User: Which surface of gammaproteobacterial dihydrodipicolinate synthase does this minibinder cover?

Target: MRKLSQLRSQSETLGLRRISVLVGNGGLFLPQELARGADGAMTGFAWPEMLVQVCQAYSDGDPGRGEDIFDCYLPLLRHEFQYGIGLGLRKEALRRRGAIKSAAVRQPGPVLDRIDQQELSGLMARLERKLADKGLN

Starting binder: SNPIPSPEIMELMKSEGYATVEKDEDGEIVKLTLKPEYPFADMLEDEDGNEIWLLINVKTLKIVTVN

Folding the sequences together gives this model.
Amino acid sequence: MRKLSQLRSQSETLGLRRISVLVGNGGLFLPQELARGADGAMTGFAWPEMLVQVCQAYSDGDPGRGEDIFDCYLPLLRHEFQYGIGLGLRKEALRRRGAIKSAAVRQPGPVLDRIDQQELSGLMARLERKLADKGLN
Amino acid sequence: SNPIPSPEIMELMKSEGYATVEKDEDGEIVKLTLKPEYPFADMLEDEDGNEIWLLINVKTLKIVTVN
Repeated sequence: MRKLSQLRSQSETLGLRRISVLVGNGGLFLPQELARGADGAMTGFAWPEMLVQVCQAYSDGDPGRGEDIFDCYLPLLRHEFQYGIGLGLRKEALRRRGAIKSAAVRQPGPVLDRIDQQELSGLMARLERKLADKGLN
Repeated sequence: SNPIPSPEIMELMKSEGYATVEKDEDGEIVKLTLKPEYPFADMLEDEDGNEIWLLINVKTLKIVTVN
């Protein structure tokens, strides 16, 4: 977590200060980073509303709830963190969610094949089921 | 790496109501402040290298795009 202190320092030296200190580890360790004093996250995760809800739970003094929310998304977070194709997965998920129009990446770069697309669809459906089962949708 | 919006994107964030901008005597932007409704930002690049900024509205949970 040394990167948190470094990110705060870099953010402050550039004069762009109303973006709170945000963690950059793909959100994978968000609960632990919030427990260590992070204000939130700067991440490429395609469900930023999870980040908002987890940060709110910690701000409310309910880290256990934050961890419960986070755990629903962890399969997608892990999948997005993959070396080599993670950017492509994030962009495709954002495209499917309507946040961006194209998932194309600058070449040379990751290209999703048909199996990658099917795996992403399965994980997205699994997320929806987990959220429904927990009453979090 | 801490991406910083280009001056063009910072002006667009201001004009679309997502941020305020402070300038020095020469007109150079010296500070960008995201409004409290948009405390999170992410940067992507399109296939041509153009920056796309995503902001999340913390009240609606909707993502807005600045490009």

Expert: Mostly a helical face. Binder strands lie across the target's Pro48, Val52, Leu94 and Ala99, with Arg90 and Lys91 alongside, while the binder's N-terminal loop meets target Leu14 and Leu16. All structures and mutation effects here are inferred by computation, not measured.

User: Would you expect K14E with E16K to destabilise the complex?

Expert: No, it is likely stabilised, and this becomes the incumbent, the best design so far. Neither position, both in the binder's first helix, holds a steady target contact before or after. The pose shifts, and binder Asp42 and Leu44 lose their links to target Arg90 and Ile100, respectively. The contacts don't explain the gain.

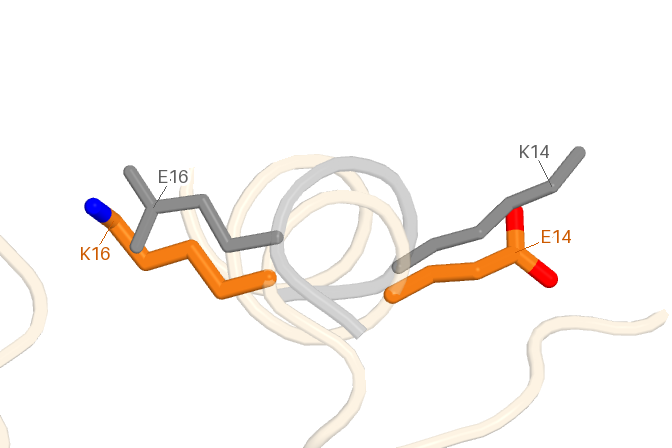
K14E and E16K, with no target residue close enough to draw; close-ups show old side chains in gray, new ones in orange and target residues in blue. Dashes in these pictures mark polar contacts in a single prediction; the discussion ignores those that don't recur across predictions.

User: How does L54R compare with the incumbent?

Expert: It probably underperforms badly and is dropped. Binder Leu54, on the fourth strand, rests against target Leu94, and with arginine no reliable pose emerges. A long, charged side chain presumably suits this hydrophobic spot poorly.

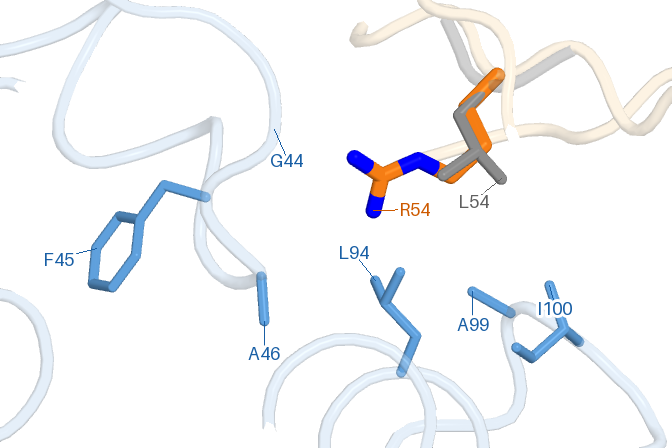
L54R overlaid on the incumbent's pose, near target Phe45, Leu94, Ala99 and Ile100.

User: Is binding gained or reduced with V30A?

Expert: Sharply reduced, by prediction, so the valine stays. Binder Val30, on the second strand, has no lasting target contact, yet the variant cannot be placed with confidence. Perhaps valine supports the binder's own fold, since it favors strands more than alanine does.

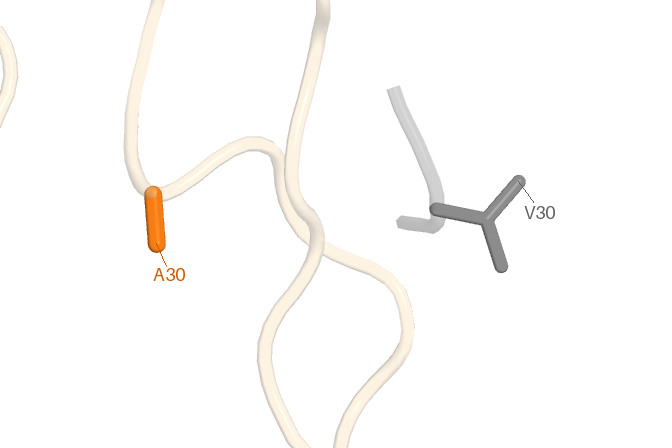
V30A overlaid on the incumbent's pose, with no target residue near enough to show.

User: Does E47K reduce affinity for the target?

Expert: Yes, predicted affinity falls steeply, and the incumbent stands. Binder Glu47 sits in a loop against target Ala104, whereas the lysine variant has no dependable pose. A positive charge near target Arg106 could be unfavorable.

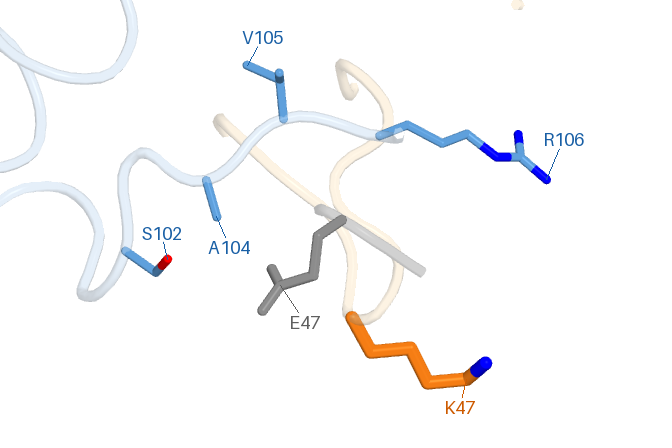
E47K overlaid on the incumbent's pose, beside target Ala104, Val105 and Arg106.

User: Is the binder improved by E47A?

Expert: It appears not; modelled binding is far worse, and Glu47 stays. Again the pose becomes uncertain. Alanine adds no positive charge, so repulsion cannot explain both results. It may be too short to replace glutamate against target Ala104.

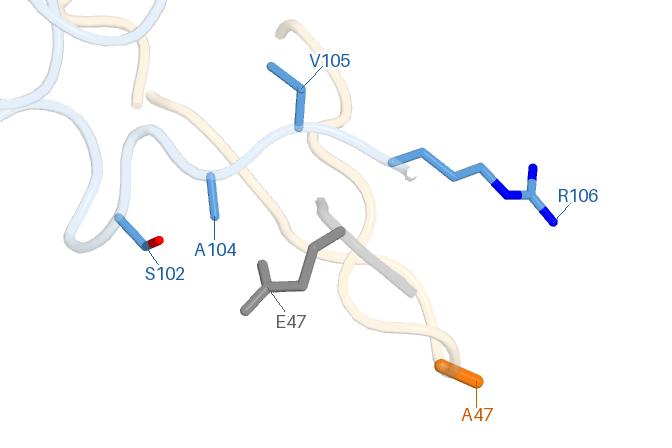
E47A overlaid on the incumbent's pose, beside target Ala104, Val105 and Arg106.

User: Would you expect E47K with L54F to destabilise the complex?

Expert: Yes, it is likely much less stable, and neither is kept. The original residues meet target Ala104 and Leu94, but the variant has no trustworthy pose. E47K alone does similar damage, so this step says little about phenylalanine.

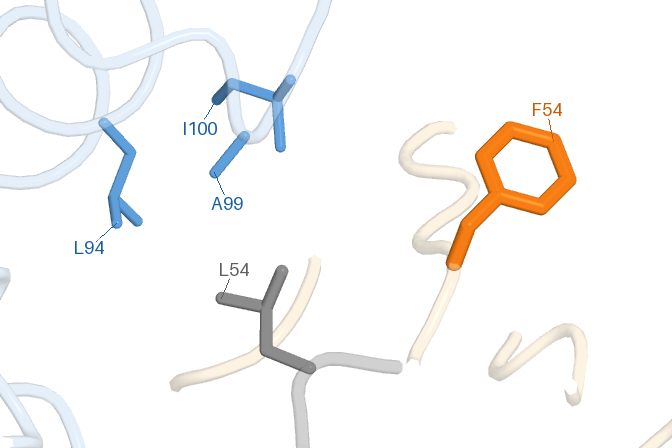
L54F from this pair, overlaid on the incumbent's pose near target Leu94, Ala99 and Ile100.

User: How does G49L with I56T measure up?

Expert: It probably falls far below the incumbent and is discarded. On the binder's fourth strand, Gly49 grazes target Arg106, and Ile56 covers Pro48, Glu49 and Val52. No convincing pose remains. Threonine offers less hydrophobic surface, and leucine restricts a backbone that glycine leaves flexible, so either could be responsible.

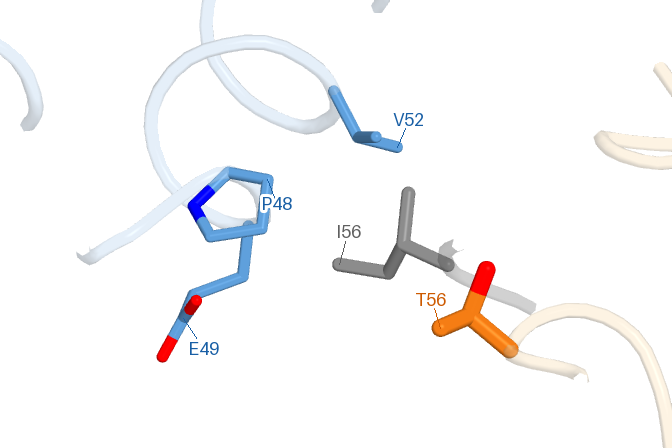
I56T overlaid on the incumbent's pose, facing target Pro48, Glu49 and Val52.

User: Is binding gained or reduced with K31E and M43K?

Expert: Gained, in the prediction, making this the incumbent. Binder position 31, on the second strand, has no steady target contact either way. On the third strand, Lys43 brushes target Arg90, where methionine had no regular partner. The pose moves, and binder Leu44 regains target Ile100. That hydrophobic contact may help, but neither mutation can be credited alone.

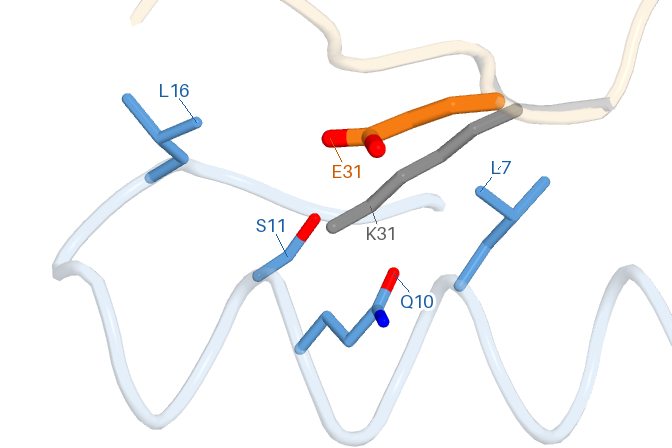
K31E with the old binder overlaid on the new pose, near target Leu7, Gln10, Ser11 and Leu16.

User: Does P39R reduce affinity?

Expert: No, it raises predicted affinity greatly and is carried forward. Neither proline nor arginine at this third-strand position holds a target contact, but the binder settles differently. Its Ile4 gains target Leu7, and its Ala41 gains Pro48. Meanwhile its Phe40 leaves target Leu51 and Val52, and its Asp42 loses a hydrogen bond to the Gly44 backbone. The benefit looks indirect: removing proline may let the strand take a more suitable shape.

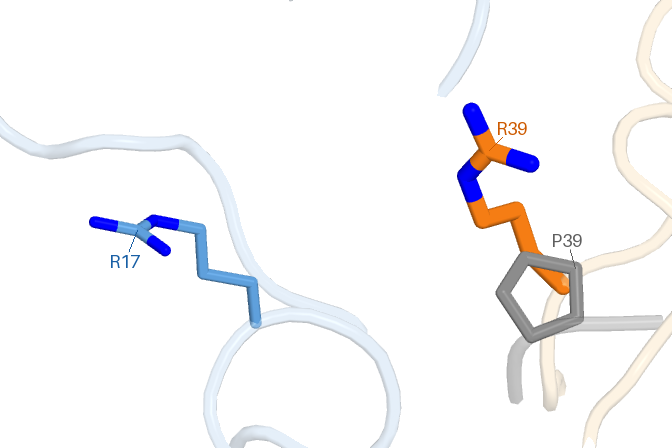
P39R, shown with target Arg17.

User: Is the binder improved by I4R with F40L?

Expert: It appears not; predicted binding is about the same, so the incumbent stays. In the binder's N-terminal loop, Arg4 gives up isoleucine's contacts with target Leu7 and Arg8. On the third strand, Leu40 nestles against target Ile19, which phenylalanine only skims along with Met42. The pose shifts, and loss and gain may cancel.

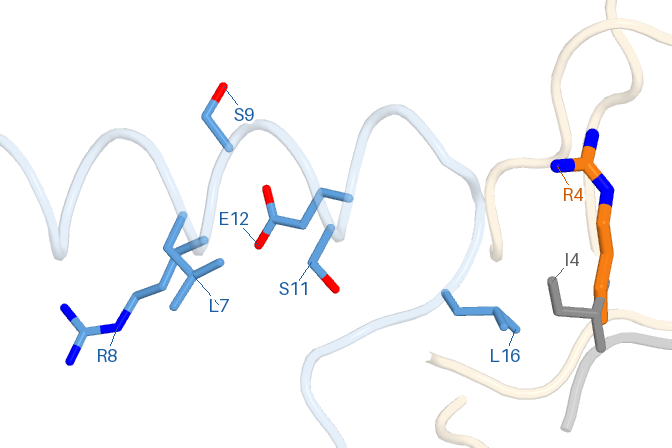
I4R beside target Leu7, Arg8, Glu12 and Leu16.

User: Would you expect I29L with F40Y to destabilise the complex?

Expert: No, stability likely changes little, and neither is adopted. Binder loop residue 29 trades target Leu7 for glancing contacts with Lys3 and Ser5, and binder Ile4 also loses Leu7. Tyr40 lies more fully against target Leu16 and Ile19, so its ring may compensate.

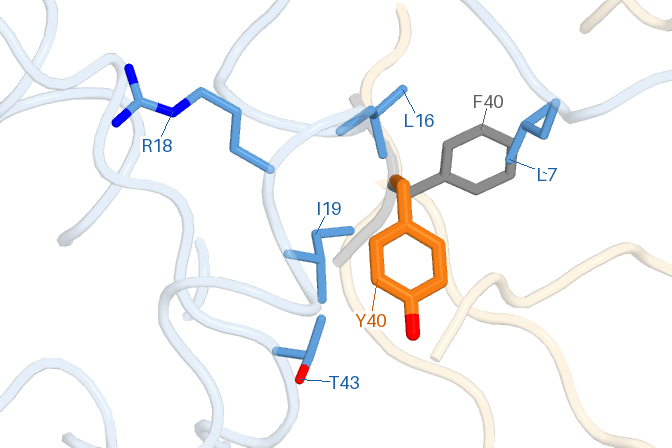
F40Y beside target Leu7, Leu16, Arg18 and Ile19.

User: How does L54F alone compare with the incumbent?

Expert: It probably underperforms, so Leu54 stays. Phenylalanine keeps target Leu94 and adds Ala99 and Ile100, but the pose moves. Binder Ile4 swaps target Leu7 for Leu14 and Leu16, and binder Asp42 meets Gly44. The ring may be too bulky to preserve the fit, despite touching more residues.

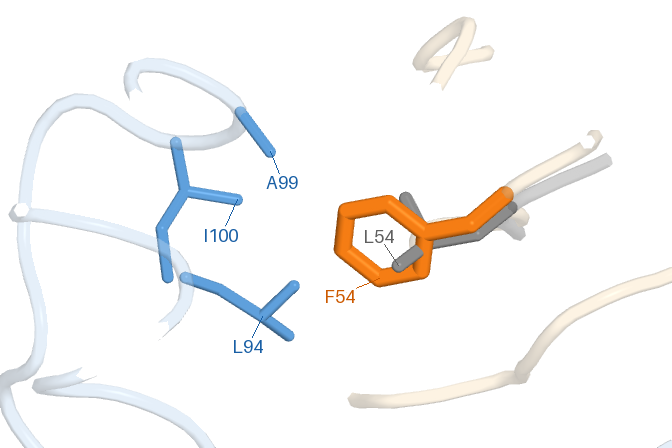
L54F against target Leu94, Ala99 and Ile100.

User: Is binding gained or reduced with E28M and D42R?

Expert: Heavily reduced, as modelled, and both are dropped. Binder loop residue 28 loses target Lys3. On the third strand, Asp42, which salt-bridges target Arg90 in this incumbent, becomes an arginine lying against Gly44 and close to Arg90's like charge. The pose shifts, and binder Ile4 loses target Leu7. Repulsion is a plausible cause, though D42R is not isolated.

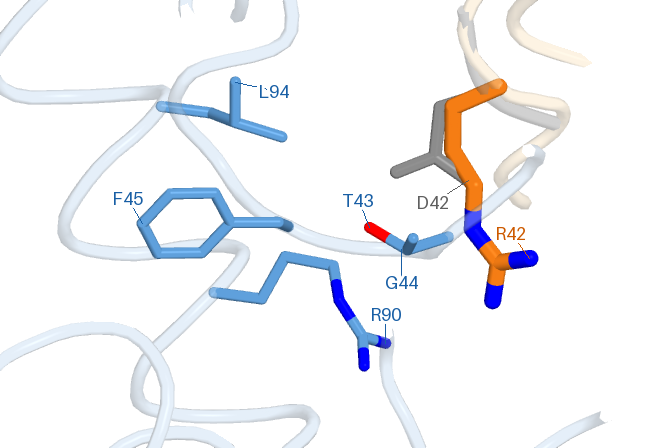
D42R near target Gly44, Phe45, Arg90 and Leu94.

User: Does E28Q reduce affinity?

Expert: No, predicted affinity is essentially unchanged, and the incumbent stands. The neutral glutamine loses glutamate's contact with target Lys3, so that contact seems dispensable. This points toward D42R in the previous step, although methionine could behave differently.

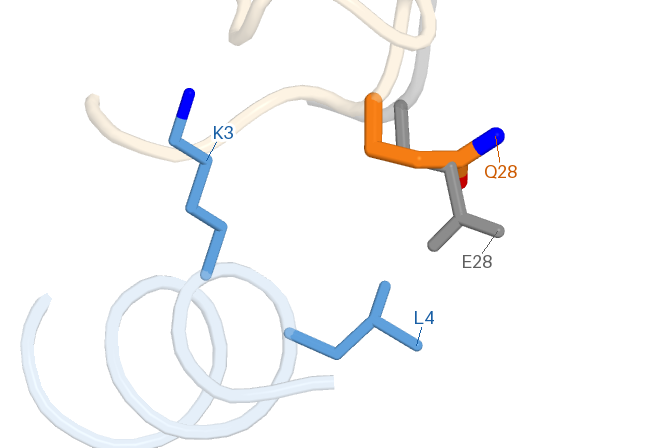
E28Q beside target Lys3 and Leu4.

User: Is the binder improved by N2Q with E47Q?

Expert: It appears not; computed binding hardly moves, and neither is kept. Near the binder's N-terminus, position 2 exchanges faint contacts with target Glu12, Ser20 and Val21 for equally faint ones with Leu22 and Met42. Gln47 still rests on target Ala104, suggesting that this incumbent needs no negative charge there.

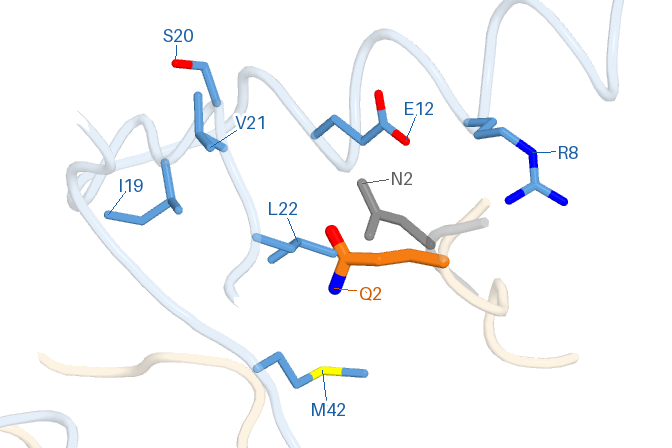
N2Q near target Glu12, Ser20, Val21, Leu22 and Met42.

User: Would you expect N2P with E31K to destabilise the complex?

Expert: No, stability likely stays about level, so the incumbent remains. Binder Pro2 and Phe40 both settle against target Met42, while binder Ile4 loses Leu7. Restoring Lys31 removes glutamate's light touches on target Leu7 and Gln10. Glu31 seems inessential, unless the new hydrophobic contacts mask its loss.

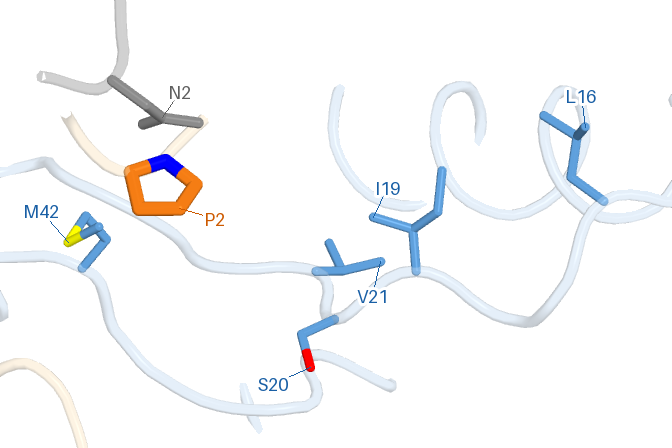
N2P near target Ile19, Ser20, Val21 and Met42.

User: How does I29K with E47L measure up?

Expert: It probably matches the incumbent and is not adopted. Binder positions 29 and 4 both lose target Leu7. Leu47 keeps target Ala104 and adds Arg106, while binder Phe40 gains Met42 and Leu44 gains Ile100. An uncharged side chain longer than alanine again seems acceptable at 47, though both examples come with a second mutation and a later incumbent than E47A does.

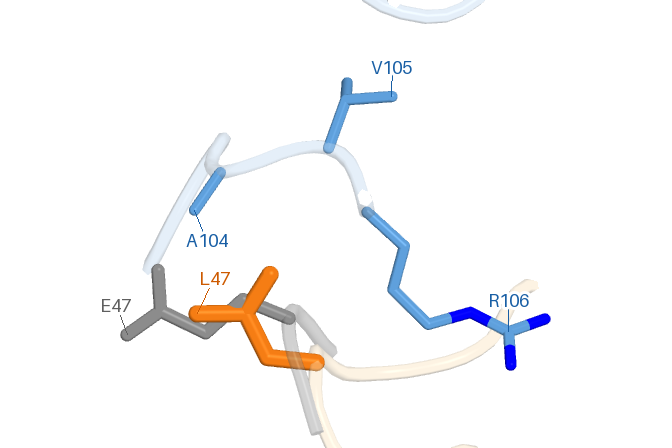
E47L against target Ala104, Val105 and Arg106.

User: Which design comes out best, and what does this target want?

Expert: The best carries K14E, E16K, K31E, P39R and M43K. It has a confidently modelled interface and is predicted to bind far better than the start.

Final binder: SNPIPSPEIMELMESKGYATVEKDEDGEIVELTLKPEYRFADKLEDEDGNEIWLLINVKTLKIVTVN

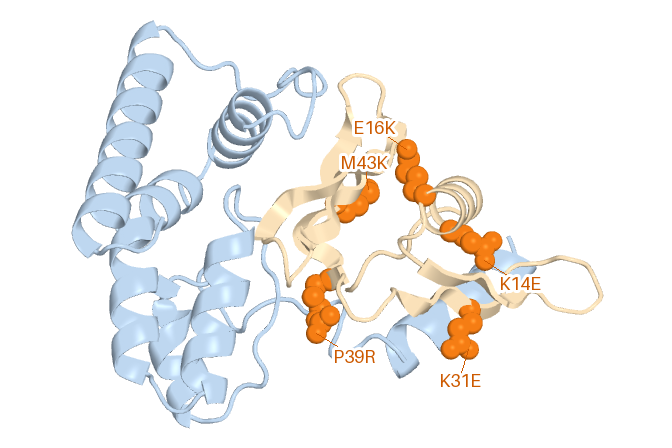
The final complex, with the target pale blue, the binder pale orange and side chains that differ from the start as orange spheres.

The predictions favor a hydrophobic centre: binder Leu54 on target Leu94, with Ala41, Ile56, Val58, Leu61 and Ile63 covering the patch around target Pro48 and Val52. Position 54 prefers leucine to arginine or phenylalanine.

Around that centre, binder Asp42 and Glu45 pair with target Arg90 and Arg106. Glu45's backbone hydrogen-bonds to target Lys91, and binder Thr65 to the backbone of target Ala99. Against target Ala104, binder position 47 accepts glutamate and apparently glutamine or leucine. Binder positions 2, 4, 28, 29 and 40 seem more forgiving.

The predictions argue against lysine or alanine at binder position 47, the G49L and I56T pair, and probably a positive charge facing target Arg90. They also favor keeping binder Val30 and replacing Pro39 with arginine, so residues with no steady target contact deserve attention too.